A Nanobody Against Competence Damage-Inducible Protein A

The starting design was a 125-residue nanobody (VHH) lying across a largely helical face of competence damage-inducible protein A from Entomoplasmatales, possibly a single domain of that protein. All structures and outcomes described here came from calculation, and no affinity was measured. Residues are numbered sequentially along each chain, without an antibody numbering scheme.

Target sequence: MVDTGNSTERGLCKILYFLIDCGEQMKILATEVLTILHEQNLKISACESFTGGMFSNKLTNIPGSSKVFVGSFISYSETMKKNIVKVSKRVIKKYGVISQECAEEMVLKTQKLLKSHLTISFTGNAGPTSLENKNVGTAYISILFLGRLESFKFEMKTEDRYKFKIGAVNFAFKEILNLIKK

Starting nanobody: QVQLQESGGGTVQPGGSLKLSCSAAPEPGVTILLMGWFRQAPGQEREFVAGILWQIGNTYYADSVKGRFTISRDNAMNAVYLQMNSVKAEDTAVYYCAALVSDRNKPPGEYDVYWGQGTQVTVSS

Folding the sequences together gives this model.
């Protein structure tokens, strides 16, 4: 039964809230990720930057996530990436922090440190979209899963930083599912 | 596609106990994410009773049943149970089993909800 937004159907949607928040696709995506990984006795971690912890927040909103989610770094600054996560200084100098190469280093180093089976990274430029930067609305996302490294370029033309972060996190959950459902 | 079949309904005296069962028969490639129980009394909206995150095992209860009802599961049998204790007249309703599922053959973000046919619970002296 699908909720179409009328008052009776919104009431039924509120009752279904304990199962999954109706209309919040990301809770359902996160639940599916956790369900599949838990079934296989696998753990997930993250290394976030511009997303500010949003991926980890959406995942941890699902009760019982601690059985699967190890933790994350919020490596917002270049200093955090270099000194705590240990992303190669040479990679940062040559390619910058907003690059596929940096995103790949972030997952490799984070998985080694946190000992998870699936690790995802986010690095990118959320804006603003004024005259200042043609690379605004670009993110690089990498997933390391049981020795398989997959990298993605995510682009969204928007002036809204929040919408860009949500888009990137939603994309990330879907790509994790593409990888673990096979 | 998943078929849900409830059983265990009937008449029970106030303060008594009753156990409802719901078996799920998912087709290959279908993953059950959540299962739960809802109920509907005549003239009322269907309301949440209890739910369980299928593989993770966390449980949830409506305030009206907390402490009296227990939801549990048997993953091997694909079954969910509702143990109803200390039942009250207001527990009289048709009880529905529900499942939220995903399918490996569908894109991420596409989910379905399946409902059972319902089983009547009547609390009367």
């Amino acid at each position: 039964m699908v909720d179409t937004g009328n008052s009776t159907e919104r009431g039924l949607c509120k009752i279904l809230y304990f199962l999954i928040d109706c209309g919040e696709q990301m809770k359902i995506l996160a639940t599916e990720v956790l369900t599949i990984l838990h079934e296989q006795n696998l753990k997930i971690s993250a290394c976030e930057s511009f997303t500010g912890g949003m991926f980890s927040n959406k995942l941890t909103n699902i009760p019982g996530s601690s059985k699967v989610f190890v933790g994350s770094f919020i490596s917002y600054s270049e200093t955090m990436k270099k000194n705590i996560v240990k992303v190669s200084k040479r990679v940062i100098k040559k390619y910058g922090v907003i690059s596929q190469e940096c995103a790949e280093e972030m997952v490799l180093k984070t998985q080694k440190l946190l000992k998870s089976h699936l690790t995802i990274s986010f690095t990118g430029n959320a804006g603003p979209t004024s005259l200042e930067n043609k690379n605004v609305g670009t993110a690089y996302i990498s997933i390391l899963f049981l020795g398989r490294l997959e990298s993605f370029k995510f682009e969204m033309k928007t002036e809204d930083r929040y919408k860009f972060k949500i888009g990137a996190v939603n994309f990330a959950f879907k790509e994790i599912l593409n990888l673990i459902k096979k | 596609q998943v078929q849900l079949q409830e059983s265990g309904g009937g008449t029970v005296q106030p303060g008594g106990s009753l156990k409802l069962s719901c078996s799920a028969a998912p087709e290959p490639g279908v993953t059950i994410l959540l299962m739960g129980w809802f109920r509907q009394a005549p003239g009322q909206e269907r309301e949440f009773v209890a739910g369980i995150l299928w593989q993770i095992g966390n449980t949830y209860y409506a305030d009206s049943v907390k402490g009296r009802f227990t939801i549990s599961r048997d993953n091997a049998m694909n079954a969910v149970y509702l143990q109803m204790n200390s039942v009250k007249a207001e527990d009289t309703a048709v009880y529905y089993c529900a499942a939220l599922v995903s399918d490996r053959n569908k894109p991420p973000g596409e989910y379905d909800v399946y409902w059972g046919q319902g089983t009547q619970v009547t609390v009367s002296s």

In CDR1, Leu33 rested on target Glu32 and Thr35, and Leu34 on target Leu19. Framework residues Phe38 and Phe48 covered target Ile15 and Phe18. CDR2 reached from the helix bearing target Thr35, His38 and Glu39 to target Pro63, Gly64 and Lys67. In CDR3, Ser102 and Tyr111 hydrogen-bonded to target Glu32, while Asp103 and Pro108 met the target's C-terminal end.

Trial 1. The edits were L34K+L53T+R104K. Binder Leu34 had packed on target Leu19, Leu53 had grazed target Leu19, Thr31, Ile62 and Pro63, and Arg104 had brushed target Lys181. Predicted affinity was essentially unchanged, and the starting design was retained. In a shifted pose, Lys34 lay against target Phe18 and Leu19, hydrogen-bonded to the Phe18 backbone and formed a salt bridge with target Asp21. Lys104 packed on target Lys181, but Tyr60 lost target Pro63 and Tyr111 lost target Leu29. Gains and losses may have cancelled.

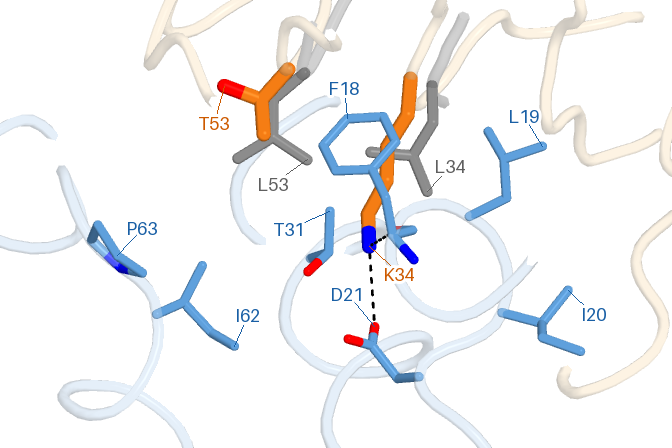
L34K and L53T near target Phe18, Leu19, Asp21 and Pro63, with old side chains in gray, new ones in orange and target residues in blue. Each close-up shows one of several predicted models, with close polar atoms joined by dashes; the discussion ignores those that don't recur across predictions.

Trial 2. T31F+G109L+Y111H altered two residues at the margin of the interface and one within it. Binder Thr31 had barely reached target Thr35, and Gly109 lay at the edge of target Gln25 and Leu29. Tyr111 had packed on target Ile28, Leu29 and Glu32 and hydrogen-bonded to the glutamate. The calculation strongly disfavored the variant and gave no reliable pose. A shorter ring at 111 or added bulk at 31 or 109 could each have been responsible.

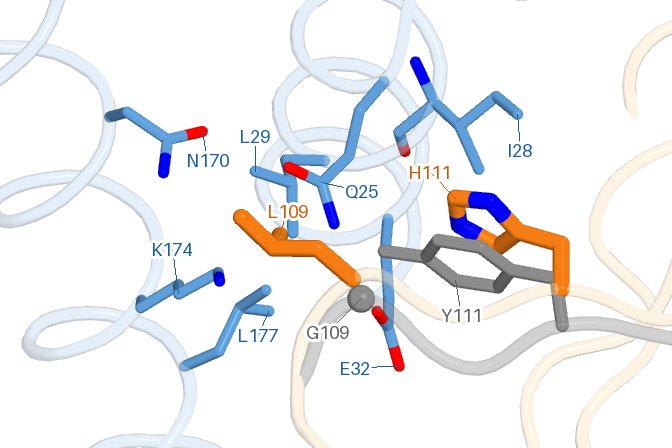
Y111H and G109L, overlaid on the earlier design's pose, near target Gln25, Ile28, Leu29 and Glu32.

Trial 3. I56L moved the branch point of a CDR2 side chain that had packed on target Leu34, Gly64 and Lys67, with a backbone hydrogen bond to Lys67. Predicted affinity rose, making this the best design so far. Leu56 kept the hydrogen bond and the packing on target Leu34 and Gly64, and now leaned on target His38 in place of Lys67. Branching farther from the backbone probably suited this recess between helix and loop, even though Tyr111 lost touch with target Leu29.

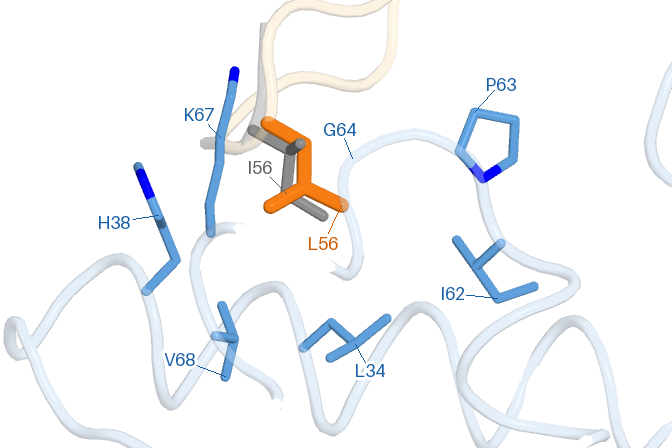
I56L among target Leu34, His38, Gly64 and Lys67.

Trial 4. L34I+Q55A was built on the Leu56 design. Binder Leu34 had touched target Leu19, while Gln55 had packed on target Thr35 and Glu39 and made a backbone hydrogen bond to target His38. The calculation favored the pair, and both edits were carried forward. Ile34 reached target Ile20 as well as Leu19, and Ala55 kept the packing without the hydrogen bond. Wider hydrophobic contact or the removal of a long, flexible side chain may have helped, but the two effects were not separated.

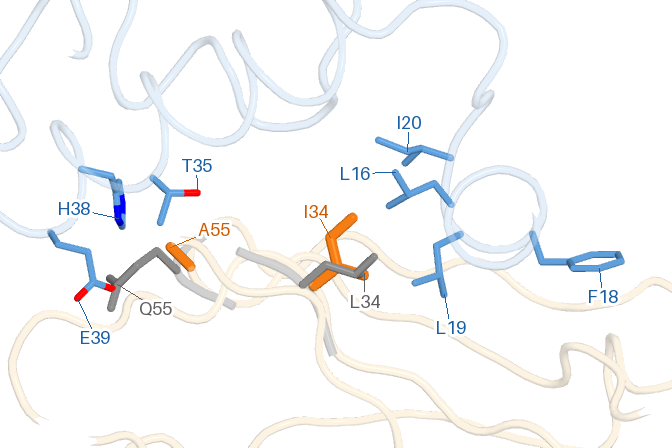
Q55A and L34I with target Leu19, Ile20, Thr35, His38 and Glu39.

Trial 5. L53I replaced a leucine in faint contact with target Ile20, Thr31, Ile62 and Pro63. Predicted affinity held level, and the edit was set aside. Ile53 still only grazed the last three, although Leu56 regained packing on target Gly64. Apparently neither isomer sat close enough for its shape to matter much.

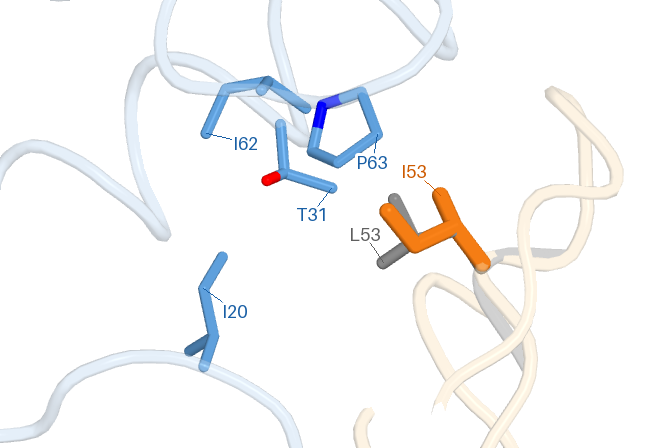
L53I beside target Ile20, Thr31, Ile62 and Pro63.

Trial 6. In A55P+N58G, the outgoing alanine had packed on target Thr35 and Glu39, and the asparagine on target Pro63. The calculation showed no real preference, so the best design so far stood. Pro55 added contact with target His38 and Leu100 packed on target Ile28, whereas Gly58 scarcely reached target Pro63. These small changes may have offset one another.

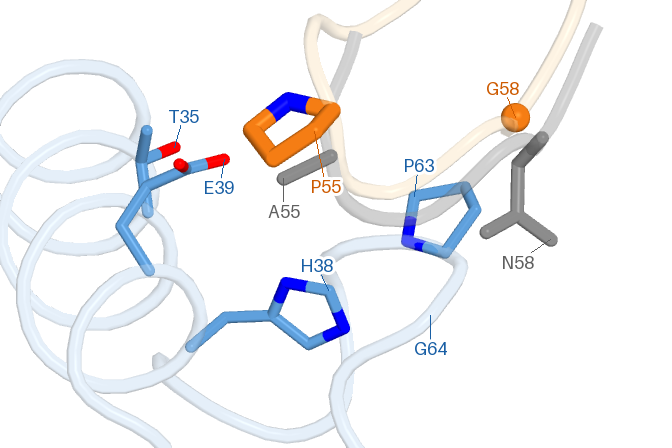
A55P and N58G near target Thr35, His38, Glu39 and Pro63.

Trial 7. P108W put a large aromatic side chain where proline had packed on target Lys174, Leu177 and Asn178. Predicted affinity fell steeply. Trp108 touched the same three residues, but Ser102 stopped packing on target Glu32, and Lys106 lost a backbone hydrogen bond to target Lys181. Proline restricts backbone rotation, so it had probably held CDR3 in a shape that served its neighbors.

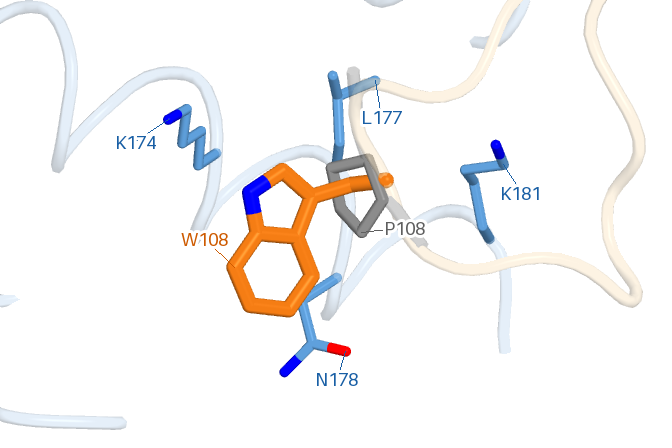
P108W against target Lys174, Leu177, Asn178 and Lys181.

Trial 8. I34L+A55Q+L56V restored two starting residues and shortened a third. Binder Ile34 had packed on target Leu19 and Ile20, and Ala55 on target Thr35 and Glu39. Leu56 had contacted target Leu34 and His38, with a backbone hydrogen bond to target Lys67. This combination was heavily disfavored by the calculation. The nanobody shifted, leaving its Leu34 without a stable partner, Gln55 on target Thr31 and Val56 on target Lys27, while Leu33 left target Glu32 and Thr35. The variant differed from the starting and trial 3 designs only at position 56, which suggested that valine was too short to anchor CDR2.

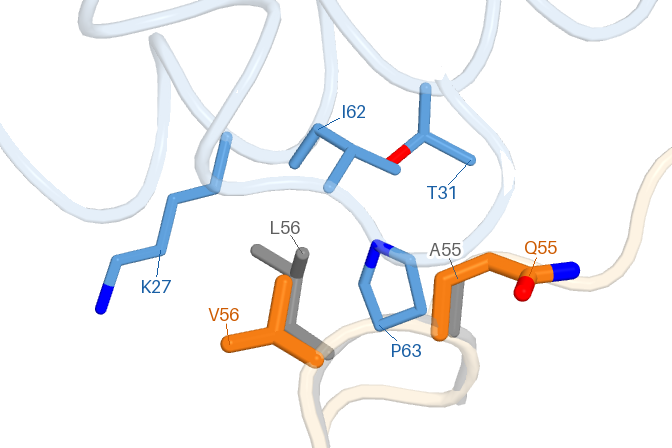
L56V and A55Q, with the old binder overlaid on the new pose, near target Lys27, Thr31, Ile62 and Pro63.

Trial 9. P108E introduced a negative charge at the proline that lay on target Lys174, Leu177 and Asn178. The result was a fall in predicted affinity. Glu108 formed a salt bridge with target Lys181 but also approached the like-charged target Glu32. Asp103 and Lys106 both lost their backbone hydrogen bonds to target Lys181, and Ser102 lost its packing on target Glu32. As with tryptophan, replacing proline seemed to unsettle the loop, and one salt bridge did not compensate.

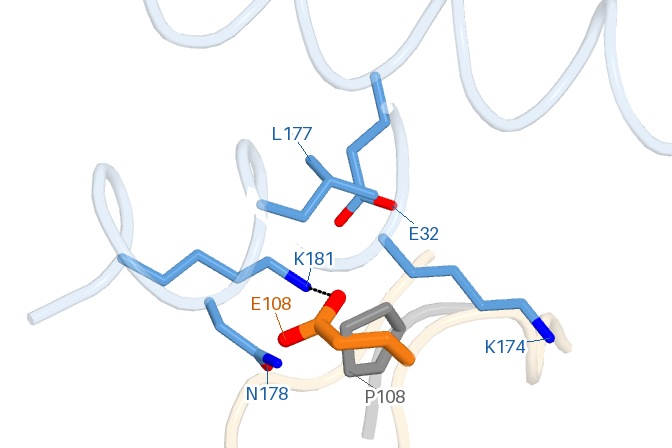
P108E with target Glu32, Lys174, Leu177 and Lys181.

Trial 10. L56K+Y111W changed both CDR2 and CDR3. Leu56 had sat against target Leu34 and His38, its backbone bonded to target Lys67, while Tyr111 had packed on target Ile28 and Glu32 and hydrogen-bonded to the latter. Predicted affinity dropped sharply, and no dependable pose emerged. Lysine would bring positive charge near target Lys67, and tryptophan lacks tyrosine's hydroxyl, so either edit might have done the damage.

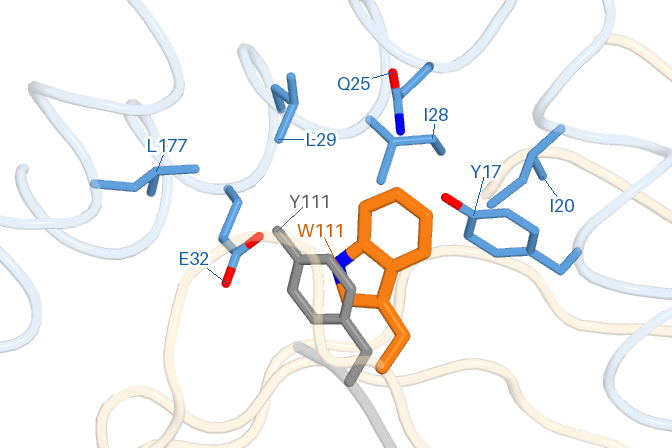
Y111W near target Ile28, Leu29, Glu32 and Leu177.

Trial 11. V30I+L53I paired an edit at Val30, which had no lasting target contact, with one at Leu53, which skimmed target Ile20, Thr31, Ile62 and Pro63. Predicted affinity stayed about the same, and neither edit was kept. Ile30 remained clear of the target and Ile53 remained peripheral, while Leu56 gained target Gly64 and Tyr60 lost target Leu19. Comparison with trial 5 suggested that V30I added little here.

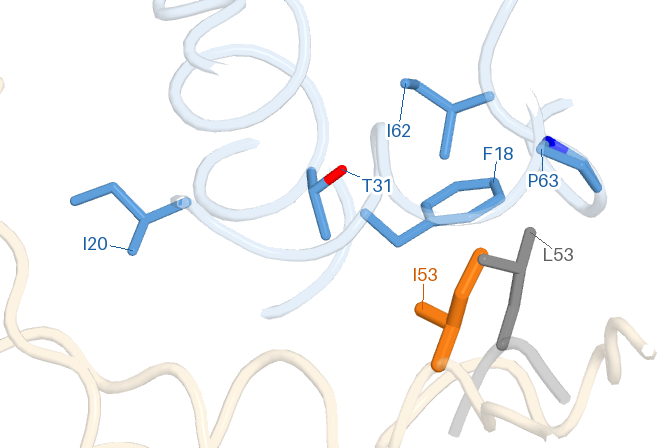
L53I near target Phe18, Ile20, Thr31, Ile62 and Pro63.

Trial 12. I34F+R104Y installed two aromatic rings. Binder Ile34 had packed on target Leu19 and Ile20, and Arg104 had hydrogen-bonded to the backbone of target Lys181. A large fall in predicted affinity followed. Phe34 touched only target Leu19, while Tyr104 kept the hydrogen bond and packed on target Lys181 and Lys182. Elsewhere, Tyr60 lost target Leu19 and Lys106 lost its bond to target Lys181. Either ring may have displaced its neighbors, though these modest losses did not fully explain so large a fall.

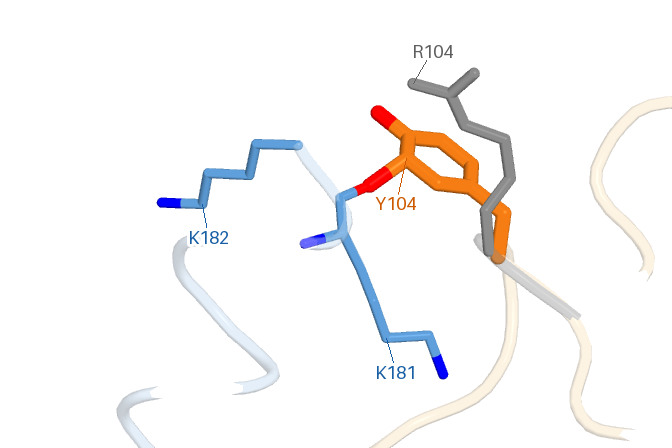
R104Y beside target Lys181 and Lys182.

Trial 13. G109D+Y111L replaced the glycine bordering target Gln25 and Leu29, along with the tyrosine that packed on target Ile28 and Glu32 and hydrogen-bonded to Glu32. The calculation disfavored the pair. Asp109 hydrogen-bonded to target Gln25, packed on target Leu29 and made a backbone hydrogen bond to target Glu32, and Ser102 gained a bond to target Lys181. However, Leu111 hardly reached the tyrosine's partners, and Leu56 lost target Leu34. The new polar contacts probably could not replace a well-seated aromatic ring.

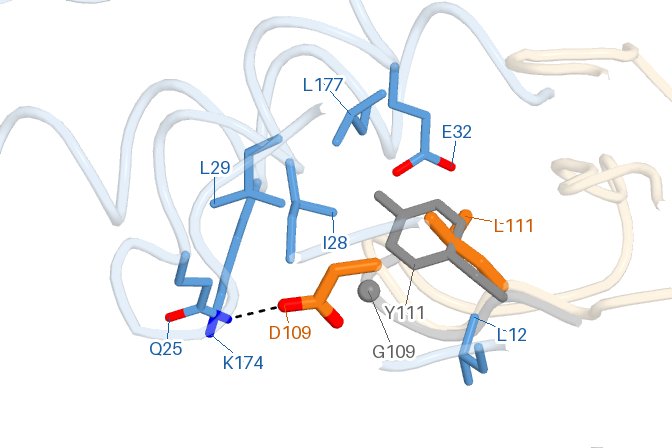
Y111L and G109D among target Gln25, Ile28, Leu29 and Glu32.

Trial 14. Of the residues changed by V30I+W54L+N58G, only Asn58 had a steady contact, packing on target Pro63. Predicted affinity rose, and the variant became the best design so far. Neither Ile30 nor Leu54 engaged the target, and Gly58 only brushed target Pro63, so the contacts did not explain the gain. An effect on loop shape was possible. V30I and N58G had each appeared in neutral variants, hinting at W54L, but that edit was never tried alone.

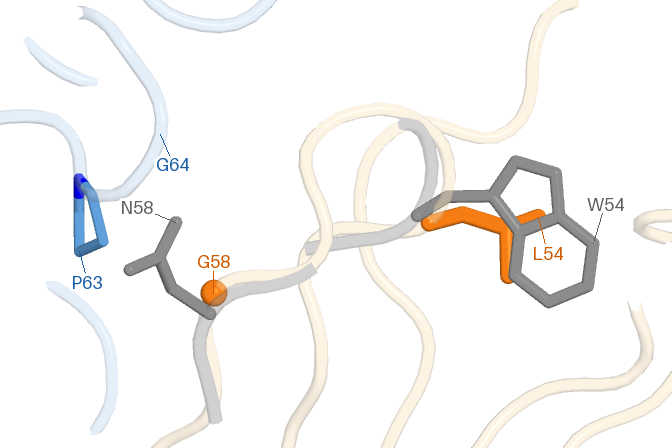
N58G and W54L near target Pro63 and Gly64.

Trial 15. L33K+G109F exchanged a leucine packed on target Glu32 and Thr35 and a glycine that just reached target Leu29. The variant was strongly disfavored, and the calculation could not place it with confidence. Lysine might have paired with target Glu32, but at the likely cost of a compact hydrophobic contact, and phenylalanine may have lacked room at 109. Neither edit could be blamed alone.

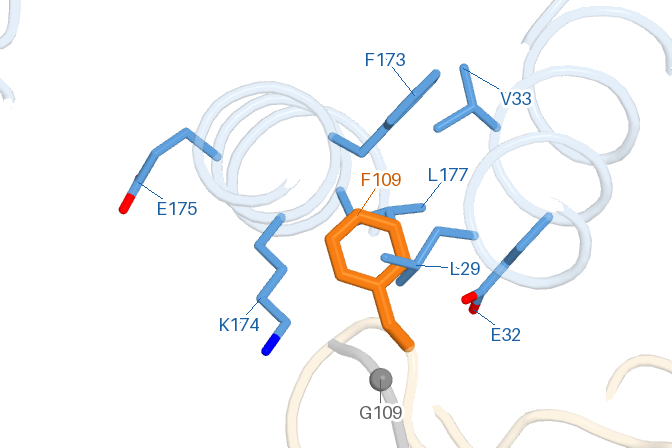
G109F, overlaid on the earlier design's pose, near target Leu29, Glu32, Lys174 and Leu177.

Trial 16. I34V removed one carbon from the binder's isoleucine, which by now packed only on target Leu19. Little changed in predicted affinity, and isoleucine was retained. Val34 preserved the contact, although Tyr60 lost its own with target Leu19. The smaller branched side chain apparently covered this patch adequately.

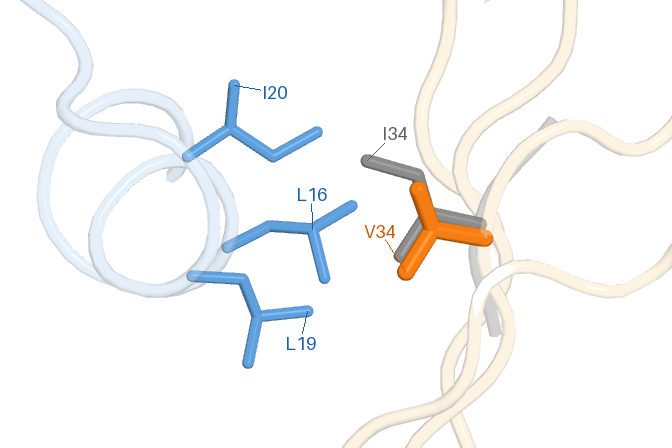
I34V with target Leu16, Leu19 and Ile20.

Trial 17. L53I+A55S edited two CDR2 residues, Leu53, now packed on target Pro63, and Ala55, on target Thr35. The calculation favored the variant, which became the best design so far. Ile53 packed on target Thr31. Ser55 packed on target Thr35 and Glu39 and hydrogen-bonded to target His38 through both backbone and side chain, while Trp115 lost contact with target Ile15. Since L53I had been neutral on an earlier background, the small polar serine was the likelier contributor, although it was not tested separately.

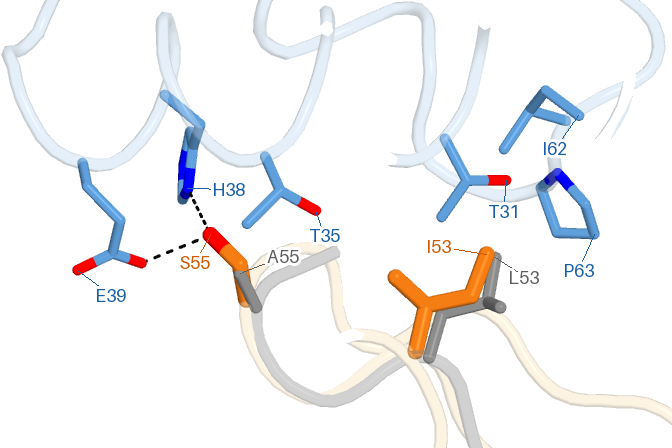
A55S and L53I with target Thr31, Thr35, His38 and Glu39.

Trial 18. I34S+L100Y+S102H changed Ile34, packed on target Leu19, Leu100, packed on target Ile28, and Ser102, which lay against target Glu32 and hydrogen-bonded to it. Predicted affinity fell a long way, with no convincing pose. Serine at 34 offered little hydrophobic surface, and two added rings may have crowded CDR3 against the helix, but the individual effects remained unknown.

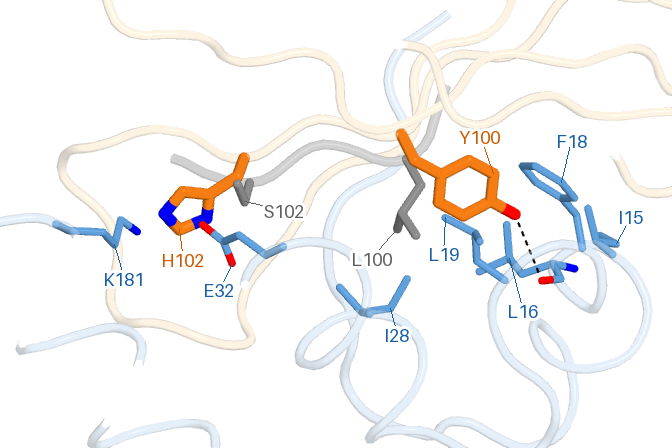
L100Y and S102H near target Leu19, Ile28, Glu32 and Lys181.

The best design overall came from trial 17 and carried V30I+L34I+L53I+W54L+Q55S+I56L+N58G. The calculation favored it greatly over the start and modelled its interface with confidence, although binder Arg73 lay near the like-charged target Lys67.

Final nanobody: QVQLQESGGGTVQPGGSLKLSCSAAPEPGITILIMGWFRQAPGQEREFVAGIILSLGGTYYADSVKGRFTISRDNAMNAVYLQMNSVKAEDTAVYYCAALVSDRNKPPGEYDVYWGQGTQVTVSS

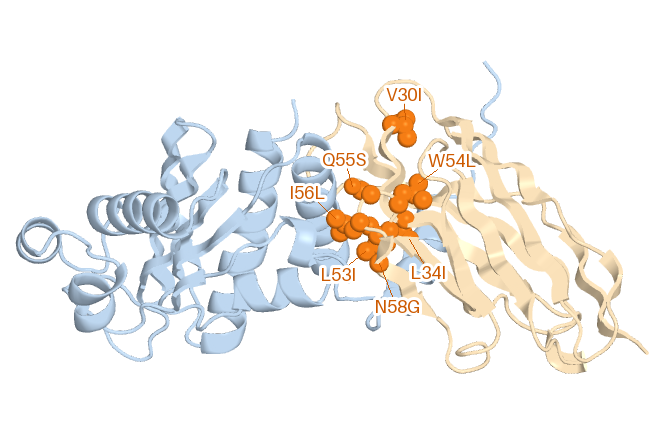
The whole final complex, with the target in pale blue, the binder in pale orange and side chains that differ from the start as orange spheres.

For this target, the predictions favored close-fitting hydrophobic contacts supported by a few hydrogen bonds. Target Ile15, Phe18 and Leu19 were covered by binder Phe38, Phe48, Tyr60 and a branched aliphatic residue at 34, where isoleucine and valine served equally. In CDR2, the preferred arrangement was leucine at 56, against target Leu34, His38 and Gly64, and a small residue at 55, with serine able to bond to target His38. Around target Ile28 and Glu32, every favored design kept Leu33, Leu100, the hydrogen-bonding Ser102 and Tyr111, and glycine at 109, although these were only ever replaced in combination with other edits. Proline at 108 was preferred against the C-terminal helix, probably because it supported the CDR3 backbone bonds to target Lys181. The predictions argued against shortening residue 56 to valine, adding bulky rings along CDR3, and trading Pro108 or Tyr111 for new polar contacts nearby.